# A nanobody against bacterial tRNA-specific adenosine deaminase

Target, bacterial tRNA-specific adenosine deaminase: MTHDKYWMNEALAEAGRGFALDEIPVGAVIVLGEECIARAHDMRETTGDPTAHAEMLALREGAKKIGDWRLADCDLYVTLEPCPMCAGAIILARIRRLVYGAPNHKSGAVQTHCRLLDIETFNHKVEVVSGVLADQSAELLKKFFAAKR

Starting nanobody, numbered sequentially along the chain: QVQLVESGGGLVQAGGSLRLSCAASGRTSSIGAMGWFRQAPGKEREIVGAINFEIDYIYYADSVRGRVTISRDYAQNTVYLQMNSLKPEDTAVYYCAAVGTENNVFMFIEKFYDYWGQGTQVTVSS

Every structure and effect reported here is a computed prediction, not a measurement.

## CDR3 against the target's helices

The first variant changes F to V at position 108, where the binder's phenylalanine rests on target L12 and A13. It is predicted to bind far less tightly than the starting design, which remains the incumbent. The variant cannot be placed reliably on the target. Valine is hydrophobic too, but is probably too short to cover the same surface.

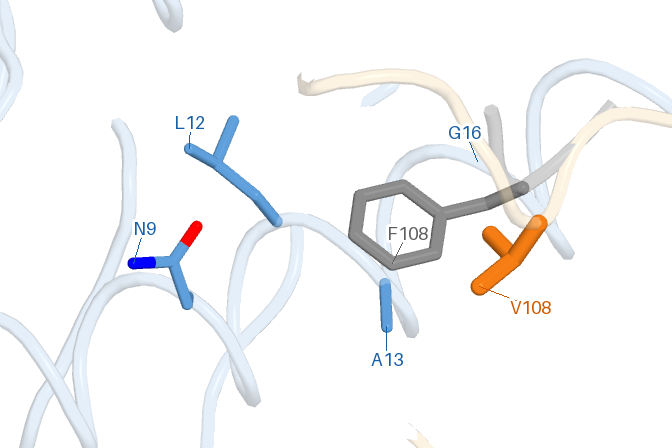
F to V at position 108 near target L12 and A13, with the old side chain gray, the new one orange and the target's residues blue. Dashes in these pictures mark polar contacts in a single prediction; the text follows the consensus of the predictions, so the two can differ.

Binder V105 lies against target Q136 and E139. The mutation V to N at position 105 is a predicted gain for binding, and this variant becomes the incumbent. Asparagine keeps the Q136 contact and hydrogen-bonds to E139, so a compact amide seems to suit these polar neighbors. Elsewhere, binder D62 now sits near the like-charged target E14.

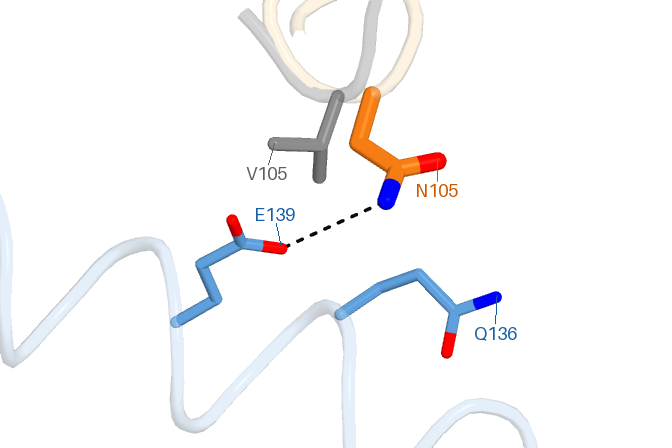
V to N at position 105, with target Q136 and E139.

## CDR2 and CDR3 together

Next come Y to Q at position 57, N to L at 105 and F to N at 106. Binder Y57 touches target M1, Y6, N9 and E10, hydrogen-bonding to E10; N105 meets Q136 and E139; F106 covers E139, L140 and K143. The predicted outcome, relative to the incumbent, is a large loss. No dependable bound arrangement emerges. Removing two aromatic rings and a hydrogen-bonding amide plausibly costs too much, though their shares cannot be separated.

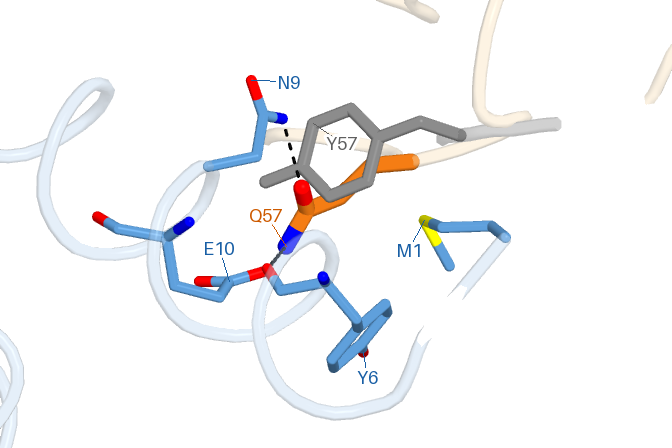
Y to Q at position 57, with target M1, Y6, N9 and E10.

Change: I to Q at position 55, D to G at 56 and N back to V at 105. Binder I55 lies on target M1, D56 only grazes M1, and N105 touches Q136 and hydrogen-bonds to E139. The modelled hold on the target is tighter, and all three mutations pass into the new incumbent.

Q55 hydrogen-bonds to target N9, G56 makes no lasting contact, and V105 again rests on Q136 and E139. Binder D62 trades its salt bridge with target R39 for one with R17 and leaves E14 behind. Since position 105 merely returns to its starting residue, the benefit likely comes from the CDR2 pair, perhaps through the new hydrogen bond and glycine's backbone freedom.

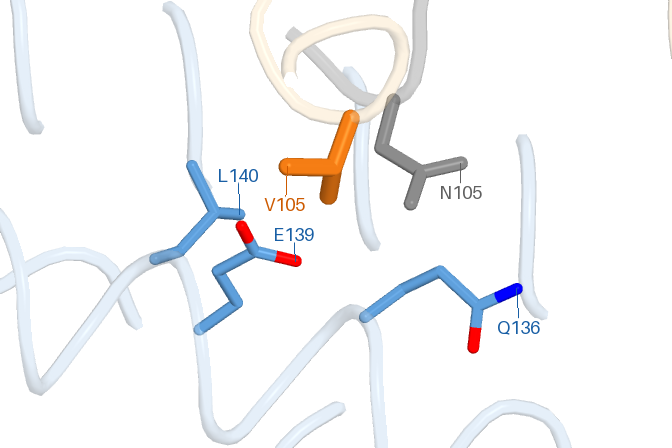
N to V at position 105, with target Q136, E139 and L140.

Another variant carries Y to Q at position 57, V to Y at 105 and F to I at 106. The original residues face the target's M1 to E10 stretch, Q136 and E139, and the patch around L140, respectively. Set against the incumbent, it is predicted to be a much weaker binder. Its placement is uncertain. Isoleucine preserves hydrophobicity at 106, but the combination still removes two rings and adds bulk at 105, any of which could spoil the fit.

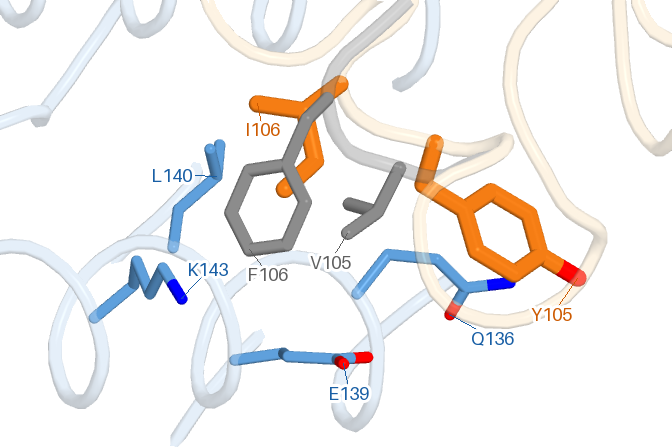
V to Y at position 105 and F to I at 106, laid onto the earlier design's pose, with target Q136, E139, L140 and K143.

Three binder aromatics change together: Y to L at position 57, F to N at 106 and F to Y at 108. They previously met the target around Y6 and E10, around L140, and at L12 and A13. Variant -> large loss of predicted affinity. No convincing complex forms. Leucine cannot make tyrosine's hydrogen bond, and the other two mutations bring polar groups to hydrophobic contacts, so several causes are plausible.

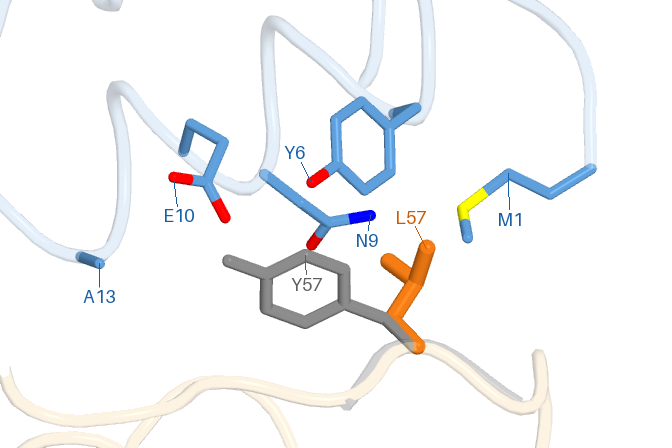
Y to L at position 57, laid onto the earlier design's pose, with target M1, Y6, N9, E10 and A13.

The same sites now take Y to L at position 57, F to Y at 106 and F to P at 108, replacing the rings that meet target E10, L140 and L12, among others. This variant is expected to bind far less tightly than the incumbent. Its position on the target is unresolved. Proline could distort CDR3, and with 57 also altered, little can be said about tyrosine at 106.

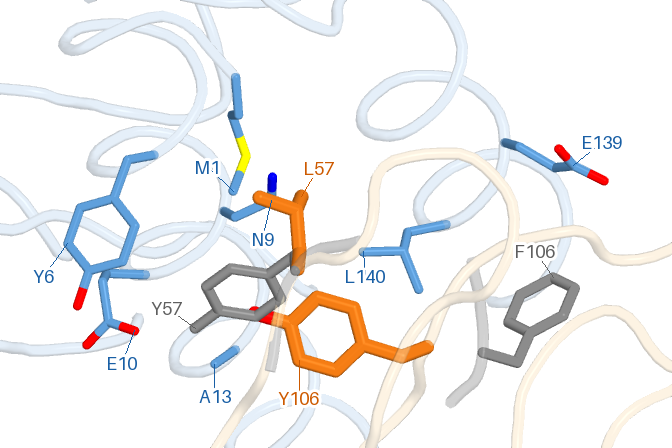
Y to L at position 57 and F to Y at 106, laid onto the earlier design's pose, with target M1, Y6, N9, E10, A13, E139 and L140.

## Sites facing target N9, L12 and Q136

F to V at position 108 returns, now alongside Q55 and G56, again replacing the ring on target L12 and A13. It is a large predicted loss for binding. Once more no trustworthy placement results, suggesting that the altered CDR2 cannot compensate for the missing ring.

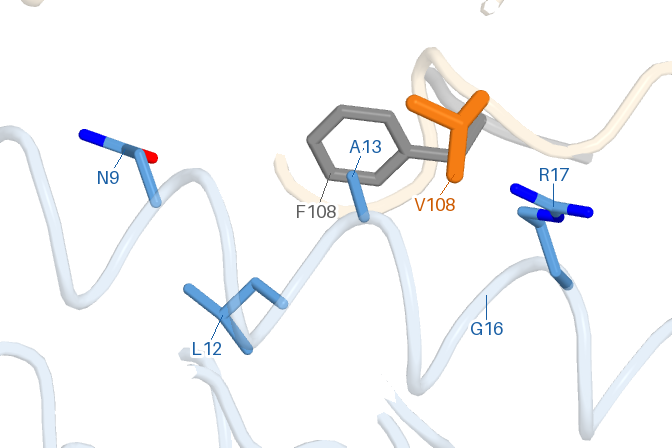
F to V at position 108, laid onto the earlier design's pose, with target N9, L12, A13, G16 and R17.

Q to N at position 55 shortens the binder side chain that hydrogen-bonds to target N9. Compared with the incumbent, the computed binding outcome is a loss. Asparagine touches M1 instead, and binder D62 switches from target R17 back to R39. The amide is unchanged, so glutamine's extra methylene is probably what brings it within reach of N9.

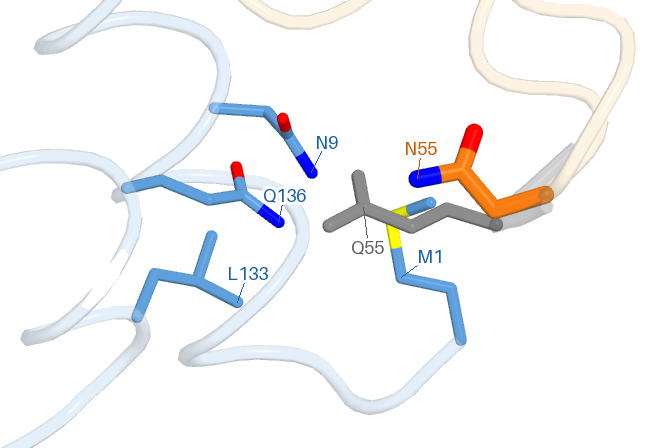
Q to N at position 55, with target M1, N9, L133 and Q136.

Change: Y to K at position 57, whose ring spans target M1, Y6 and N9 and whose side chain hydrogen-bonds to E10. The predicted hold is far looser. The nanobody finds no well-defined seat. Lysine could in principle pair with E10, but a flexible charged chain apparently cannot replace a broad ring. This mutation shows that changing Y57 alone is enough for a large predicted loss.

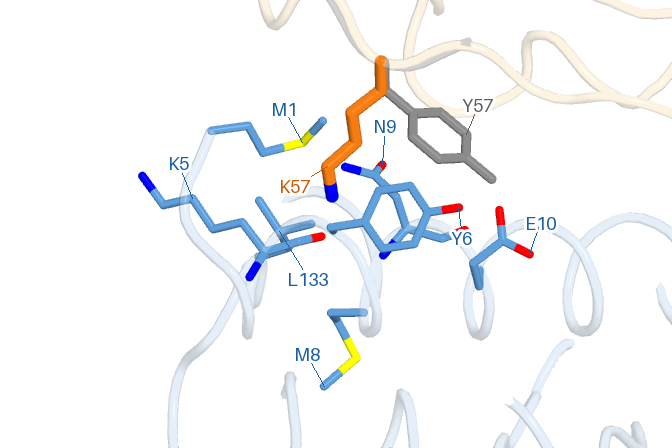
Y to K at position 57, laid onto the earlier design's pose, with target M1, Y6, N9 and E10 among the residues drawn.

V to H at position 105 replaces the valine beside target Q136 and E139. Against the incumbent, this variant is modelled as a much weaker binder. Histidine touches the same two residues, so the contacts do not explain the drop. One possibility is that the site prefers compact side chains such as valine and asparagine.

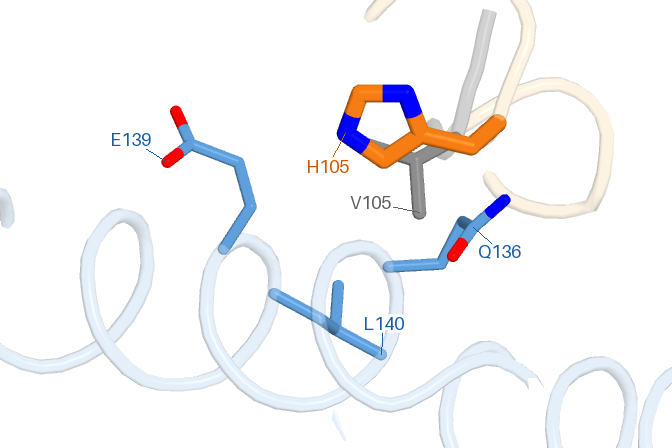
V to H at position 105, with target Q136, E139 and L140.

## Around target A13, F19 and K143

This variant combines Y to R at position 57, F to I at 108 and F to W at 112. Binder Y57 meets the M1 to E10 stretch, F108 meets L12 and A13, and F112 lies against target F19 and K143. Variant -> predicted affinity sharply down. No reliable binding geometry appears. Positions 57 and 108 have each proved sensitive alone, so the effect of tryptophan at 112 stays unknown.

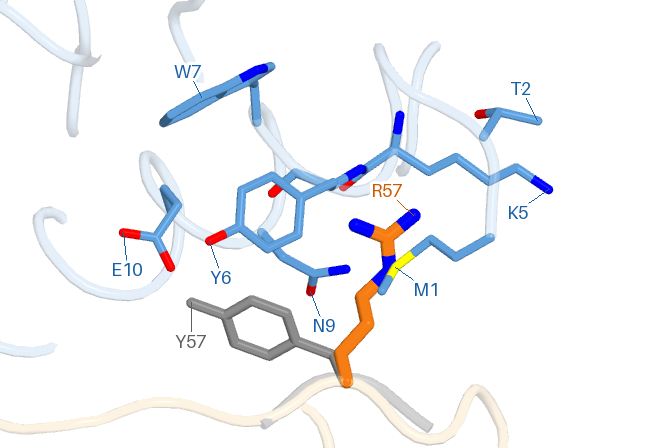
Y to R at position 57, laid onto the earlier design's pose, with target M1, Y6, N9 and E10 among the residues drawn.

F to W at position 108 enlarges the binder ring over target L12 and A13. The variant is predicted to bind much less tightly than the incumbent. Tryptophan still touches both residues, so lost partners are not the explanation. Taken with valine, this suggests a site sensitive to size and shape, where being aromatic is not enough.

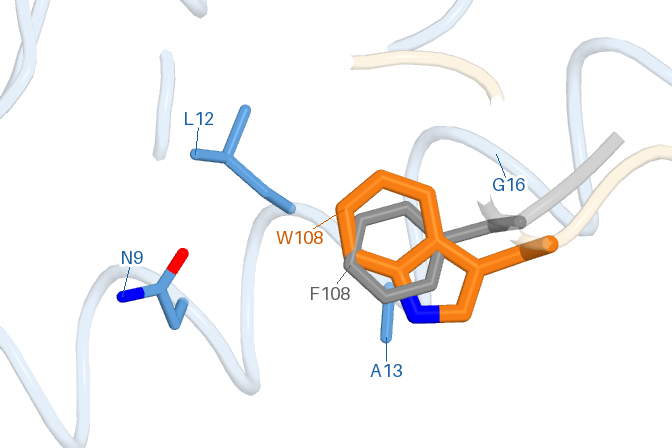
F to W at position 108, with target N9, L12, A13 and G16.

The next mutations are Q to F at position 55, I to F at 109 and K to E at 111. Binder Q55 hydrogen-bonds to target N9, I109 sits over G16 and F19, and K111 only brushes F19. Together they are a large predicted loss for binding. The complex is too uncertain to read. Phenylalanine cannot keep the N9 bond, and a ring at 109 may crowd the helix at G16, but neither these nor the charge reversal is isolated.

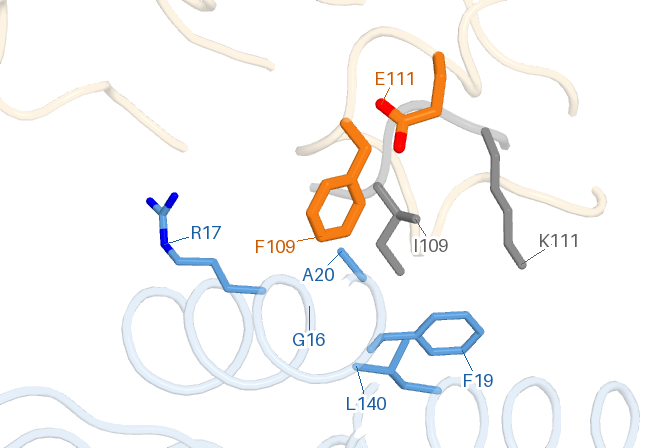
I to F at position 109 and K to E at 111, with target G16, R17, F19, A20 and L140.

F to E at position 112 puts an acid where the binder's ring meets target F19 and K143. With the incumbent as reference, the predicted outcome is a large loss. Glutamate forms a salt bridge with K143 but gives up F19, and binder D62 loses its bridge to target R17. An exposed ion pair is probably a poor exchange for contact between two aromatic rings.

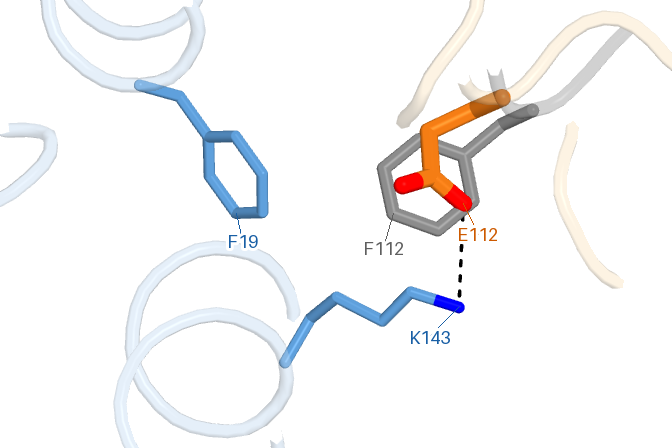
F to E at position 112, with target F19 and K143.

Change: Y to L at position 57, Y to F at 59 and F to M at 112. These binder residues touched the target around Y6 and E10, at A13, and at F19 and K143, respectively. The computed hold is far looser. No credible placement is found. All three replacements are hydrophobic, suggesting that ring shape or the tyrosine hydroxyls matter, though no single mutation can be blamed.

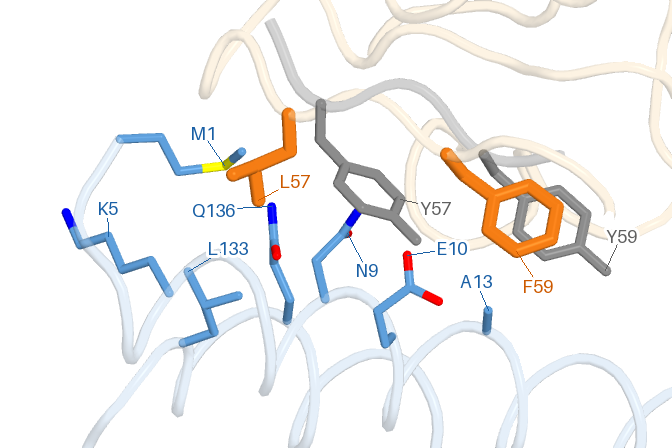
Y to L at position 57 and Y to F at 59, with target M1, N9, E10 and A13 among the residues drawn.

Y to H at position 59, V to L at 105 and F to G at 106 alter the binder's contacts with target A13, with Q136 and E139, and with E139, L140 and K143. Set against the incumbent, the variant is expected to be a far weaker binder.

H59 keeps A13 and hydrogen-bonds to target R17, L105 keeps both partners, and G106 has no consistent contact. Binder N103 gains a hydrogen bond to target K143, while D62 moves from target R17 to R39. The new polar bonds may fail to repay the uncovering of L140, although the other two mutations could contribute.

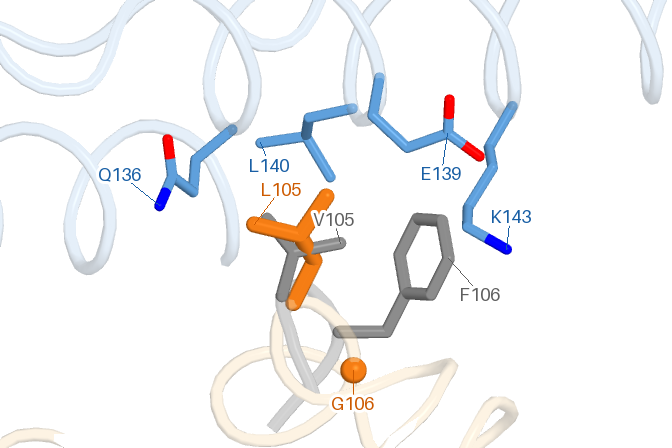
V to L at position 105 and F to G at 106, with target Q136, E139, L140 and K143.

F to L at position 108 exchanges the ring on target L12 and A13 for a branched aliphatic chain. Variant -> large drop in predicted affinity. The nanobody again lacks a dependable placement. With valine, leucine and tryptophan each faring badly alone, the site seems to call for phenylalanine's particular size and flat face.

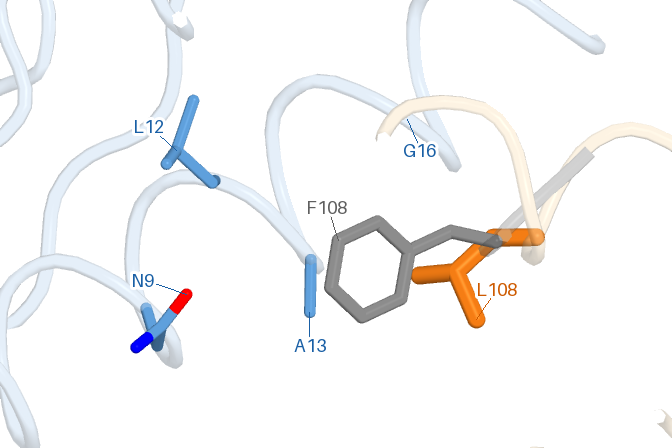
F to L at position 108, with target N9, L12, A13 and G16.

## The whole interface

The best design overall carries I to Q at position 55 and D to G at 56, with valine restored at 105. It is predicted to bind far better than the start, and its modelled interface is moderately confident.

Final sequence: QVQLVESGGGLVQAGGSLRLSCAASGRTSSIGAMGWFRQAPGKEREIVGAINFEQGYIYYADSVRGRVTISRDYAQNTVYLQMNSLKPEDTAVYYCAAVGTENNVFMFIEKFYDYWGQGTQVTVSS

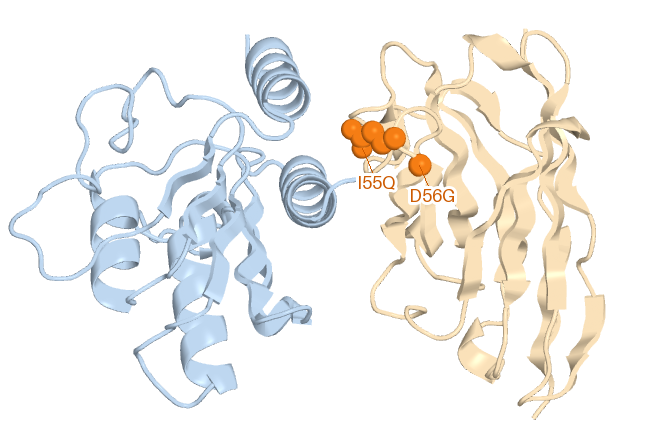
The final complex, with the target pale blue, the binder pale orange and side chains that differ from the start as orange spheres.

The predictions favor a binder that lays aromatic side chains across the target's helices. The clearest preferences are tyrosine at 57, covering target M1, Y6 and N9 and hydrogen-bonding to E10; phenylalanine at 108, on L12 and A13; and phenylalanine at 112, against F19 and K143. Binder F106 on target L140, Y59 on A13 and I109 on G16 and F19 also look worth keeping, though they were changed only in combinations.

Around these rings, the predictions favor glutamine at 55, long enough to reach target N9, alongside glycine at 56, and a compact valine or asparagine at 105 beside Q136 and E139. Asparagine there remains untested with the final CDR2. Framework residues D62 and R65 add salt bridges to target R17 and E10, although R65 also lies near the like-charged R39. The changes to avoid are shrinking or enlarging the ring at 108, putting histidine at 105, and trading aromatic contacts for charges, even where a new salt bridge can form.